Engineer: How does a helical minibinder hold a site where greasy leucines and prolines lie among acidic side chains and exposed loop backbone? The target is the phosphatase NudJ from Alteromonadales.

Its sequence is: MYKPEVTLACVIEYDGKFLLVEEQKQGQMLLNNPAGHLEPGESLIQGAQREILEETGLDISPQGLVGVYLAPTAEAGRSYLRFCFYYKYDSLPPASKPLDPEISCTHWMTKAELVAASSRHRSGLVLKGIEDYLSGQRAPLTQLHYCPDQQIDRSS

The starting binder is: MTEKEKILAELEDIMRKFKNEFRYYVRLYFAAGGDKEKKALYFDIFLSIYKDHIFYQNIYDAIA

Modelled complex:
């Protein structure tokens, strides 16, 4: 059965800079937005809050949605369904302190700095999400529903 | 199933239980809002659970 992997990501901005996390993958240090897989028993927004907390230590909730991105992986038959959220700080953010030891550090980067580091991006969606955010692609969260009390009798 | 595969499966089950417990206390942490005492309590609890998960993850990685 084809099952896209659901991920939650967040474009976090302060004063034209974006918060990136750095993680080692297969011997390479890669940059991503704070992001991770949806886990059982949480809403999309709850998953985003949890990943932001785990990877940056920041106690924030997404303000809106940049977009939903379906992208294939290099492995045939696997894909990601990435919900990219955003949060904009209007004042100096607190220091980032990741809880997850797999996160080496975090960086506040301008778009120009991120473009210059393009060979280190976890995927093309890192920059695309930030570019879409900057273009004004921002929707309210009201279309995202969590219905834990509804039981679906058939999965198809 | 080999003995190694059985041990890894048990560790995965243990880690899954810690992840579930972690998520529960993270939800309480966000739900506490401005209640600083409750937020500090729930933060300490889920951080302890997270450290326990990391302990078992390290054992898992050493075996796998």
């Amino acid at each position: 059965m084809y099952k896209p992997e659901v991920t939650l990501a967040c474009v976090i901005e302060y004063d034209g800079k974006f918060l990136l996390v750095e993680e080692q993958k297969q011997g390479q240090m890669l940059l991503n937005n704070p992001a991770g897989h949806l886990e059982p028993g949480e809403s999309l927004i709850q998953g985003a809050q949890r990943e932001i907390l785990e990877e940056t230590g920041l106690d924030i909730s997404p303000q809106g949605l940049v977009g939903v991105y379906l992208a294939p992986t290099a492995e045939a038959g696997r894909s990601y369904l990435r919900f990219c959220f955003y949060y904009k700080y209007d004042s100096l953010p607190p220091a980032s302190k990741p809880l997850d030891p797999e996160i080496s550090c975090t960086h506040w980067m301008t778009k120009a700095e991120l473009v210059a580091a393009s060979s280190r991006h976890r995927s093309g969606l890192v920059l695309k999400g930030i570019e879409d955010y900057l273009s004004g692609q921002r929707a309210p969260l009201t279309q995202l529903h969590y219905c834990p009390d509804q039981q679906i009798d058939r999965s198809s | 199933m080999t003995e190694k595969e059985k041990i890894l499966a048990e560790l995965e089950d243990i880690m899954r239980k810690f992840k579930n417990e972690f998520r529960y206390y993270v939800r309480l942490y966000f739900a506490a809002g401005g209640d600083k005492e409750k937020k500090a309590l729930y933060f300490d609890i889920f951080l302890s659970i997270y450290k326990d998960h990391i302990f078992y993850q390290n054992i898992y990685d050493a075996i796998a």

Analyst: It has to cover nonpolar surface without leaving nearby polar groups buried and unpaired. Every structure and binding effect here is predicted, not measured. Each trial is compared with the parent, the best design up to that point.

Engineer: Take Y29N, on binder helix 1. The tyrosine lies against target D59 and hydrogen-bonds to it.

Analyst: That swap ranks far lower, with no reliable placement on the target. Asparagine can form hydrogen bonds too, but probably lacks the reach and broad ring surface needed here.

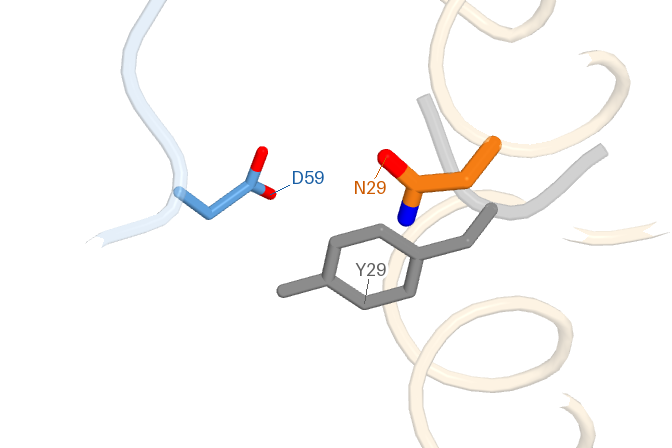
Y29N beside target D59, with the old side chain gray, the new one orange and target residues blue. Each close-up shows one of several predicted models, with close polar atoms joined by dashes; only those that persist from model to model count as bonds in the text.

Engineer: What about R27I, on the same helix? The arginine rests against target Q46.

Analyst: Predicted affinity falls sharply, and the binding geometry becomes uncertain. A long, flexible, polar side chain may suit the glutamine better than a short, greasy one, though that contact hardly explains so large a loss.

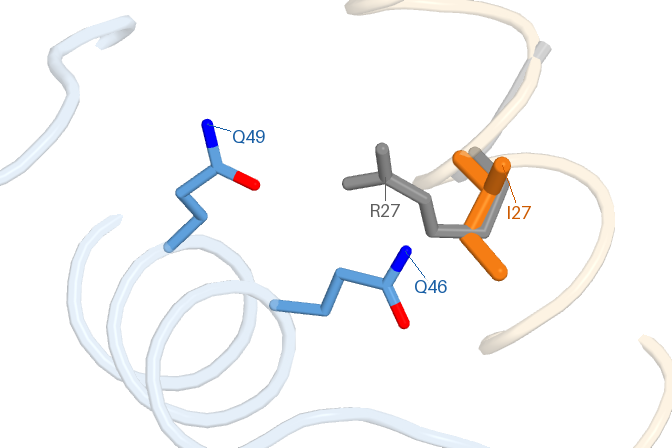
R27I laid onto the parent's pose, near target Q46 and Q49.

Engineer: On helix 2, binder K39 forms a salt bridge with target D59. How does K39S fare?

Analyst: It is predicted to be severely damaging, and no dependable complex emerges. Serine is short and neutral, so losing the charge pair is the likely cause.

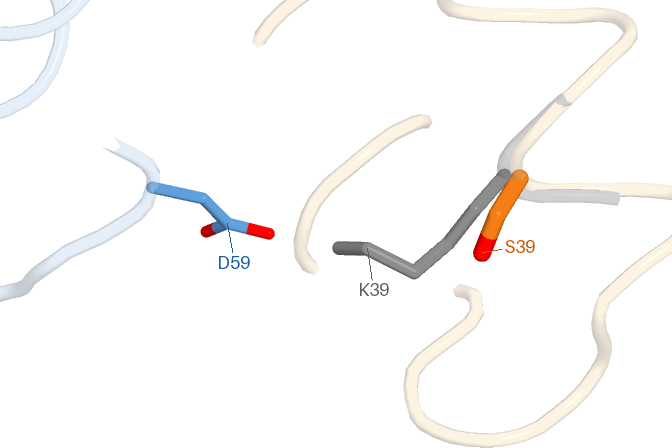
K39S superimposed on the parent's pose, with target D59.

Engineer: Binder Y50, also on helix 2, touches target E54, L99 and D100. What does Y50R do?

Analyst: It ranks far higher and becomes the parent. The arginine lies along target P98 and L99 and hydrogen-bonds to the backbone of P98, D100, I103 and S104. Its guanidinium group can donate to several carbonyl oxygens at once, which probably suits this loop better than tyrosine's single hydroxyl.

The binder also shifts. Its F22 gains target L99 and D100, and its F30 meets the target's own R50. Meanwhile binder R23 leaves target E39 and R50, and binder V26 leaves target L53.

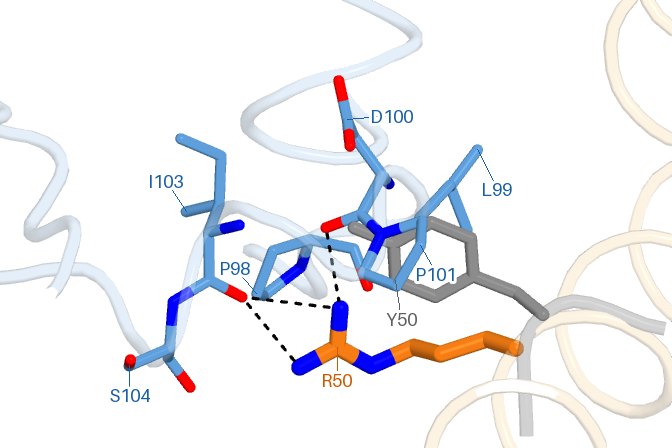
Y50R with the old binder laid onto the new pose, beside target P98, L99, D100, P101, I103 and S104.

Engineer: With that arginine carried forward, consider L47T on helix 2. The leucine only grazes target L99.

Analyst: Modelled affinity drops steeply, and the binder finds no convincing position. So light a contact doesn't explain that. Threonine branches close to the backbone and is less favorable in helices, so it may unsettle helix 2.

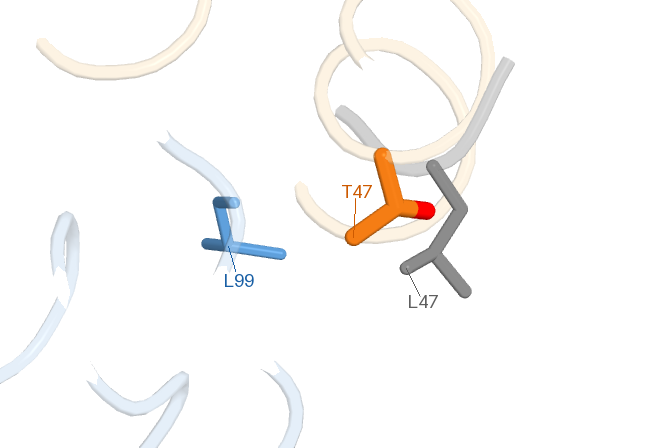
L47T overlaid on the parent's pose, next to target L99.

Engineer: And R50I in the binder, replacing the arginine that touches target P98 and L99 and bonds to the loop backbone?

Analyst: That ranks far below the parent, without a trustworthy pose. Isoleucine's side chain donates no hydrogen bonds, which suggests that nonpolar contact alone is insufficient here.

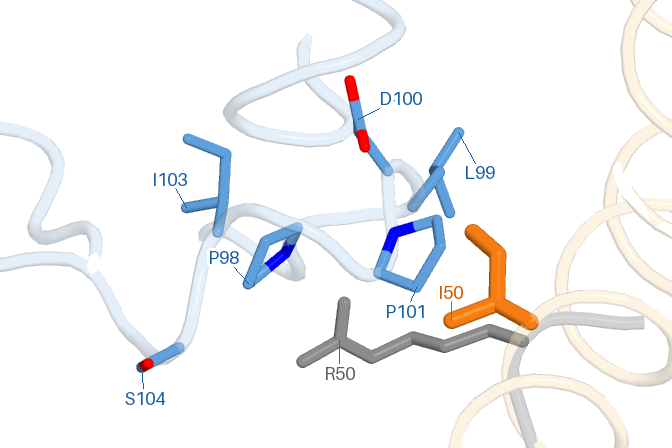
R50I laid onto the parent's pose, with target P98 to P101, I103 and S104.

Engineer: In this parent, binder Y29 touches target L53 as well as touching and hydrogen-bonding to D59. What happens with Y29H?

Analyst: Predicted affinity falls a long way. Histidine keeps both interactions with target D59 but misses L53, and binder K39 loses its salt bridge. Binder V26 regains target L53, F30 trades target R50 for D59, and F22 loses target D100. Keeping the hydrogen bond apparently cannot make up for a smaller ring and rearranged neighbors.

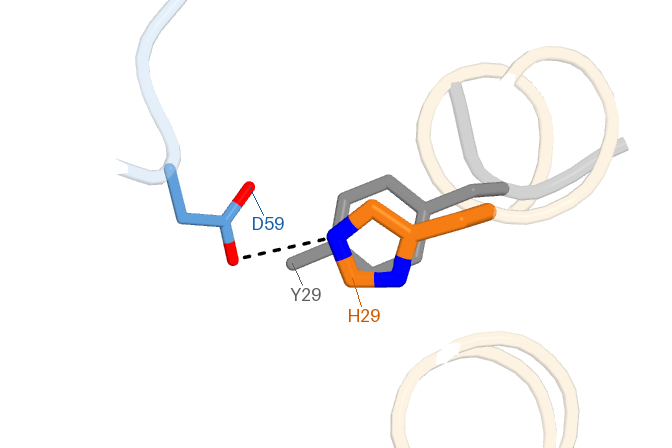
Y29H near target D59, with the old binder laid onto the new pose.

Engineer: Binder F22, on helix 1, sits against target E54, L99 and D100. How does F22M compare?

Analyst: The swap is predicted to be very damaging, and leaves the binding mode unresolved. Methionine is also hydrophobic, so the flat, rigid face of phenylalanine is probably what counts between the target's helix and loop.

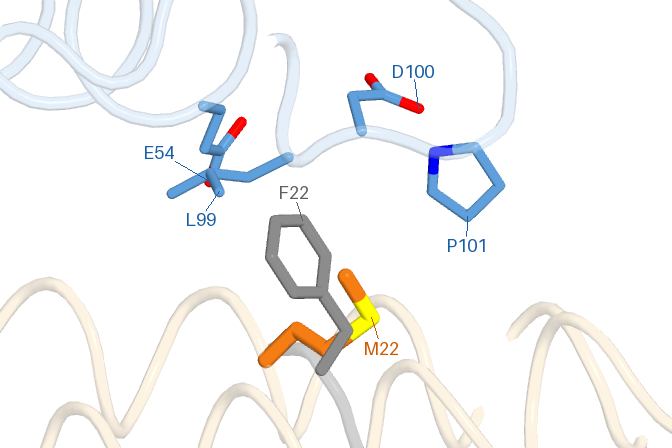
F22M among target E54, L99, D100 and P101.

Engineer: What of H53M? That binder histidine, on helix 2, leans on target P101.

Analyst: It ranks much lower. Methionine still touches the proline, but binder R50 loses its backbone bonds to target I103 and S104, and binder F22 loses target D100. The histidine ring may help keep the loop aligned with the arginine.

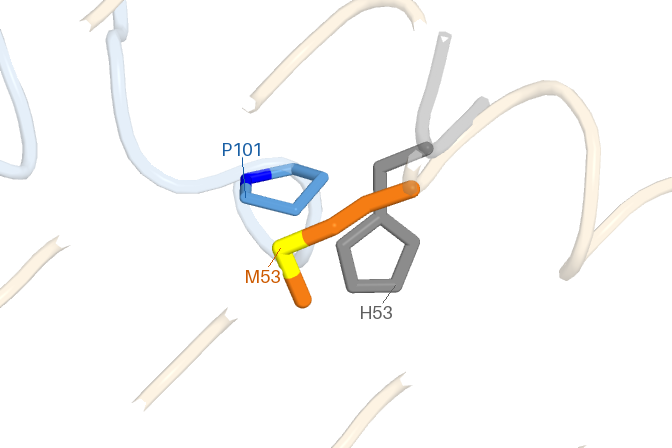
H53M next to target P101.

Engineer: F30Y adds a hydroxyl to a helix 1 ring that contacts target Q49, R50 and L53. What is the effect?

Analyst: A large fall in computed affinity. Tyrosine keeps target Q49 and L53 and adds a hydrogen bond to the Q49 backbone, but loses target R50. Farther off, binder F22 loses target D100, and binder R50 its bond to target S104. Accommodating the hydroxyl may pull the binder out of register with the loop.

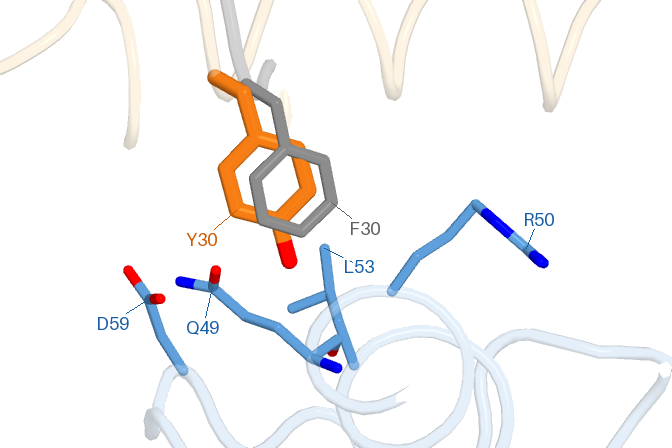
F30Y with target Q49, R50, L53 and D59.

Engineer: How about Y29V, replacing the binder tyrosine that spans target L53 and D59?

Analyst: It ranks far lower. Valine touches target L53 but not D59. Binder V26 gains target E54 and binder F43 gains L53, while binder R50 loses target L99 and its bond to P98. Taken with asparagine and histidine, this suggests that the position needs both a sizable ring and a polar tip.

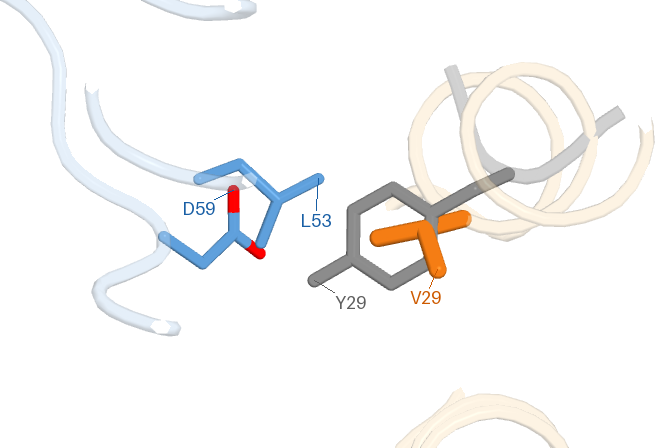
Y29V beside target L53 and D59.

Engineer: Binder F46, on helix 2, contacts target L99. Where does F46Y rank?

Analyst: Far below the parent, with no well-defined complex. The added hydroxyl may lack either room or a polar partner.

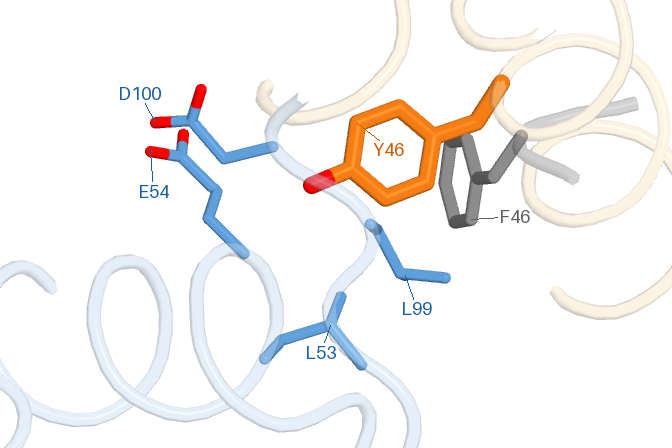
F46Y near target L53, E54, L99 and D100.

Engineer: And F46G, taking that ring away from target L99 altogether?

Analyst: Predicted affinity rises, and the swap joins Y50R in the parent. Glycine only brushes L99, but binder F43 now reaches target L53 and binder F22 reaches P101, while binder V26 moves from target R50 to E54. Glycine usually costs helix stability, so removing bulk plausibly compensates by letting its neighbors settle. Crowding would also fit the tyrosine result.

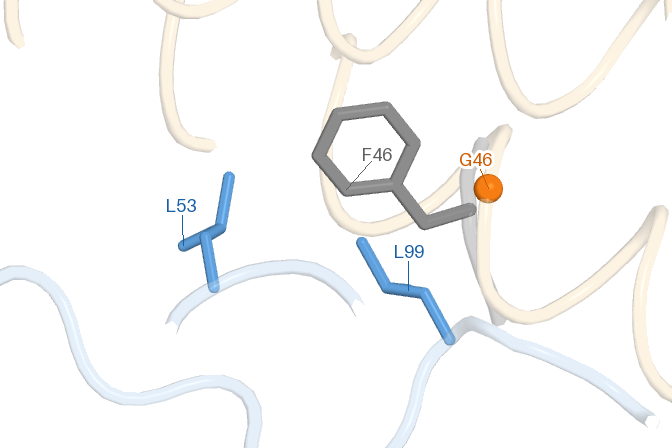
F46G with target L53 and L99.

Engineer: Binder R50 now rests on target P98 and L99 and bonds to the backbone of D100 and I103. What does R50W give?

Analyst: It is predicted to be highly damaging, and the binder cannot be placed with confidence. Tryptophan is large, but its rigid ring offers only one donor. Like tyrosine and isoleucine, it probably cannot reproduce arginine's hold on the backbone.

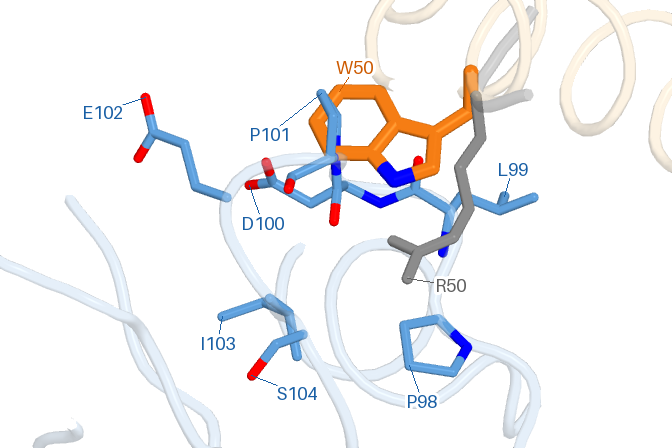
R50W laid onto the parent's pose, along target P98 to S104.

Engineer: On helix 1, binder R23 makes only glancing contact with target E54. How does R23K do?

Analyst: It is predicted to be tolerated, ranking about level, so the parent keeps arginine. Lysine lies against target E54 and forms salt bridges with E39 and E54, but also approaches the positive charge of target R50. Attraction and repulsion may roughly cancel.

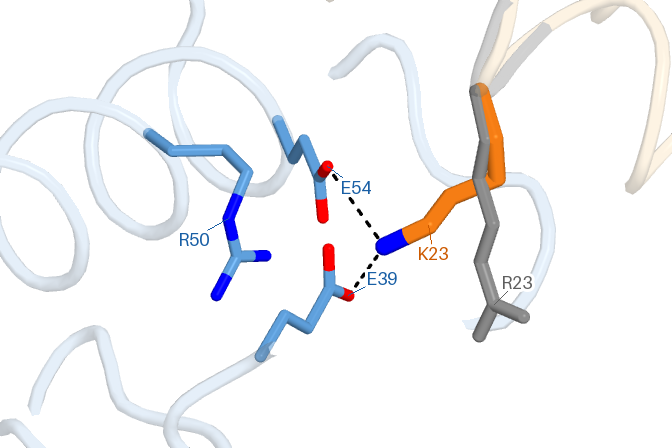
R23K among target E39, R50 and E54.

Engineer: And K51A? That helix 2 lysine has no consistent contact with the target.

Analyst: The ranking is essentially unchanged, and the parent stays. Alanine has no steady contact either, so this side chain probably contributes little to the interface.

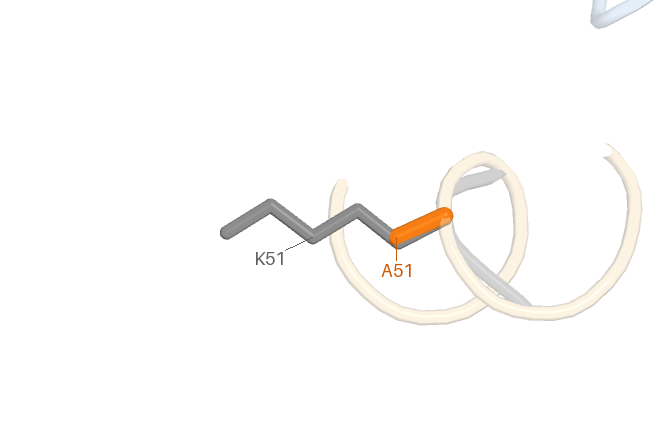
K51A, with no target residue close enough to be drawn.

Engineer: Which design ranks highest overall?

Analyst: The one carrying Y50R and F46G. It ranks far above the start, and its interface is predicted with confidence.

Its sequence is: MTEKEKILAELEDIMRKFKNEFRYYVRLYFAAGGDKEKKALYFDIGLSIRKDHIFYQNIYDAIA

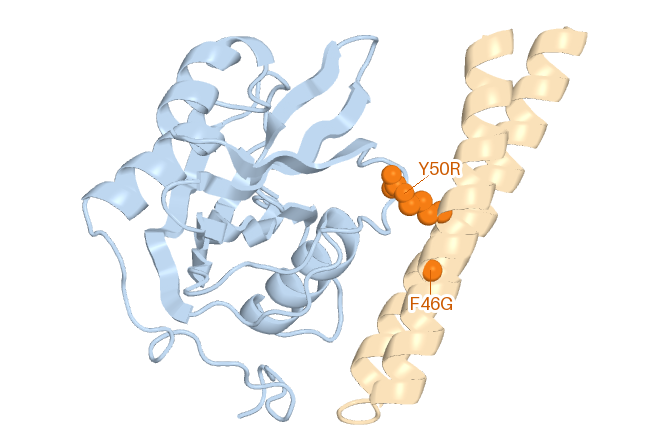
The whole final complex, target pale blue and binder pale orange, with the side chains that differ from the start as orange spheres.

Engineer: So what does this target want from a binder?

Analyst: At the target's loop, the predictions favor arginine at binder position 50, donating hydrogen bonds to the backbone. Around it, binder F22 lays a flat ring across target E54 and L99 to P101, binder H53 meets P101, and binder L47 meets L99. Toward the target's helix, they favor an unsubstituted ring at binder F30, and binder Y29 linking target L53 to D59, whose charge binder K39 pairs.

Binder position 27 favors arginine over isoleucine, position 46 favors glycine over either ring tried, and positions 23 and 51 show some latitude. Binder F43 covers target L53, G57, K97 and L99, and binder K19 pairs with target E102, though no swap tests either.

The predictions argue against shortening the side chains that reach target D59, trading the interface rings at binder 22 and 53 for methionine, putting threonine at 47, or adding hydroxyls at 30 and 46. A contact kept or gained locally appears to be worth little if the hold on the loop loosens.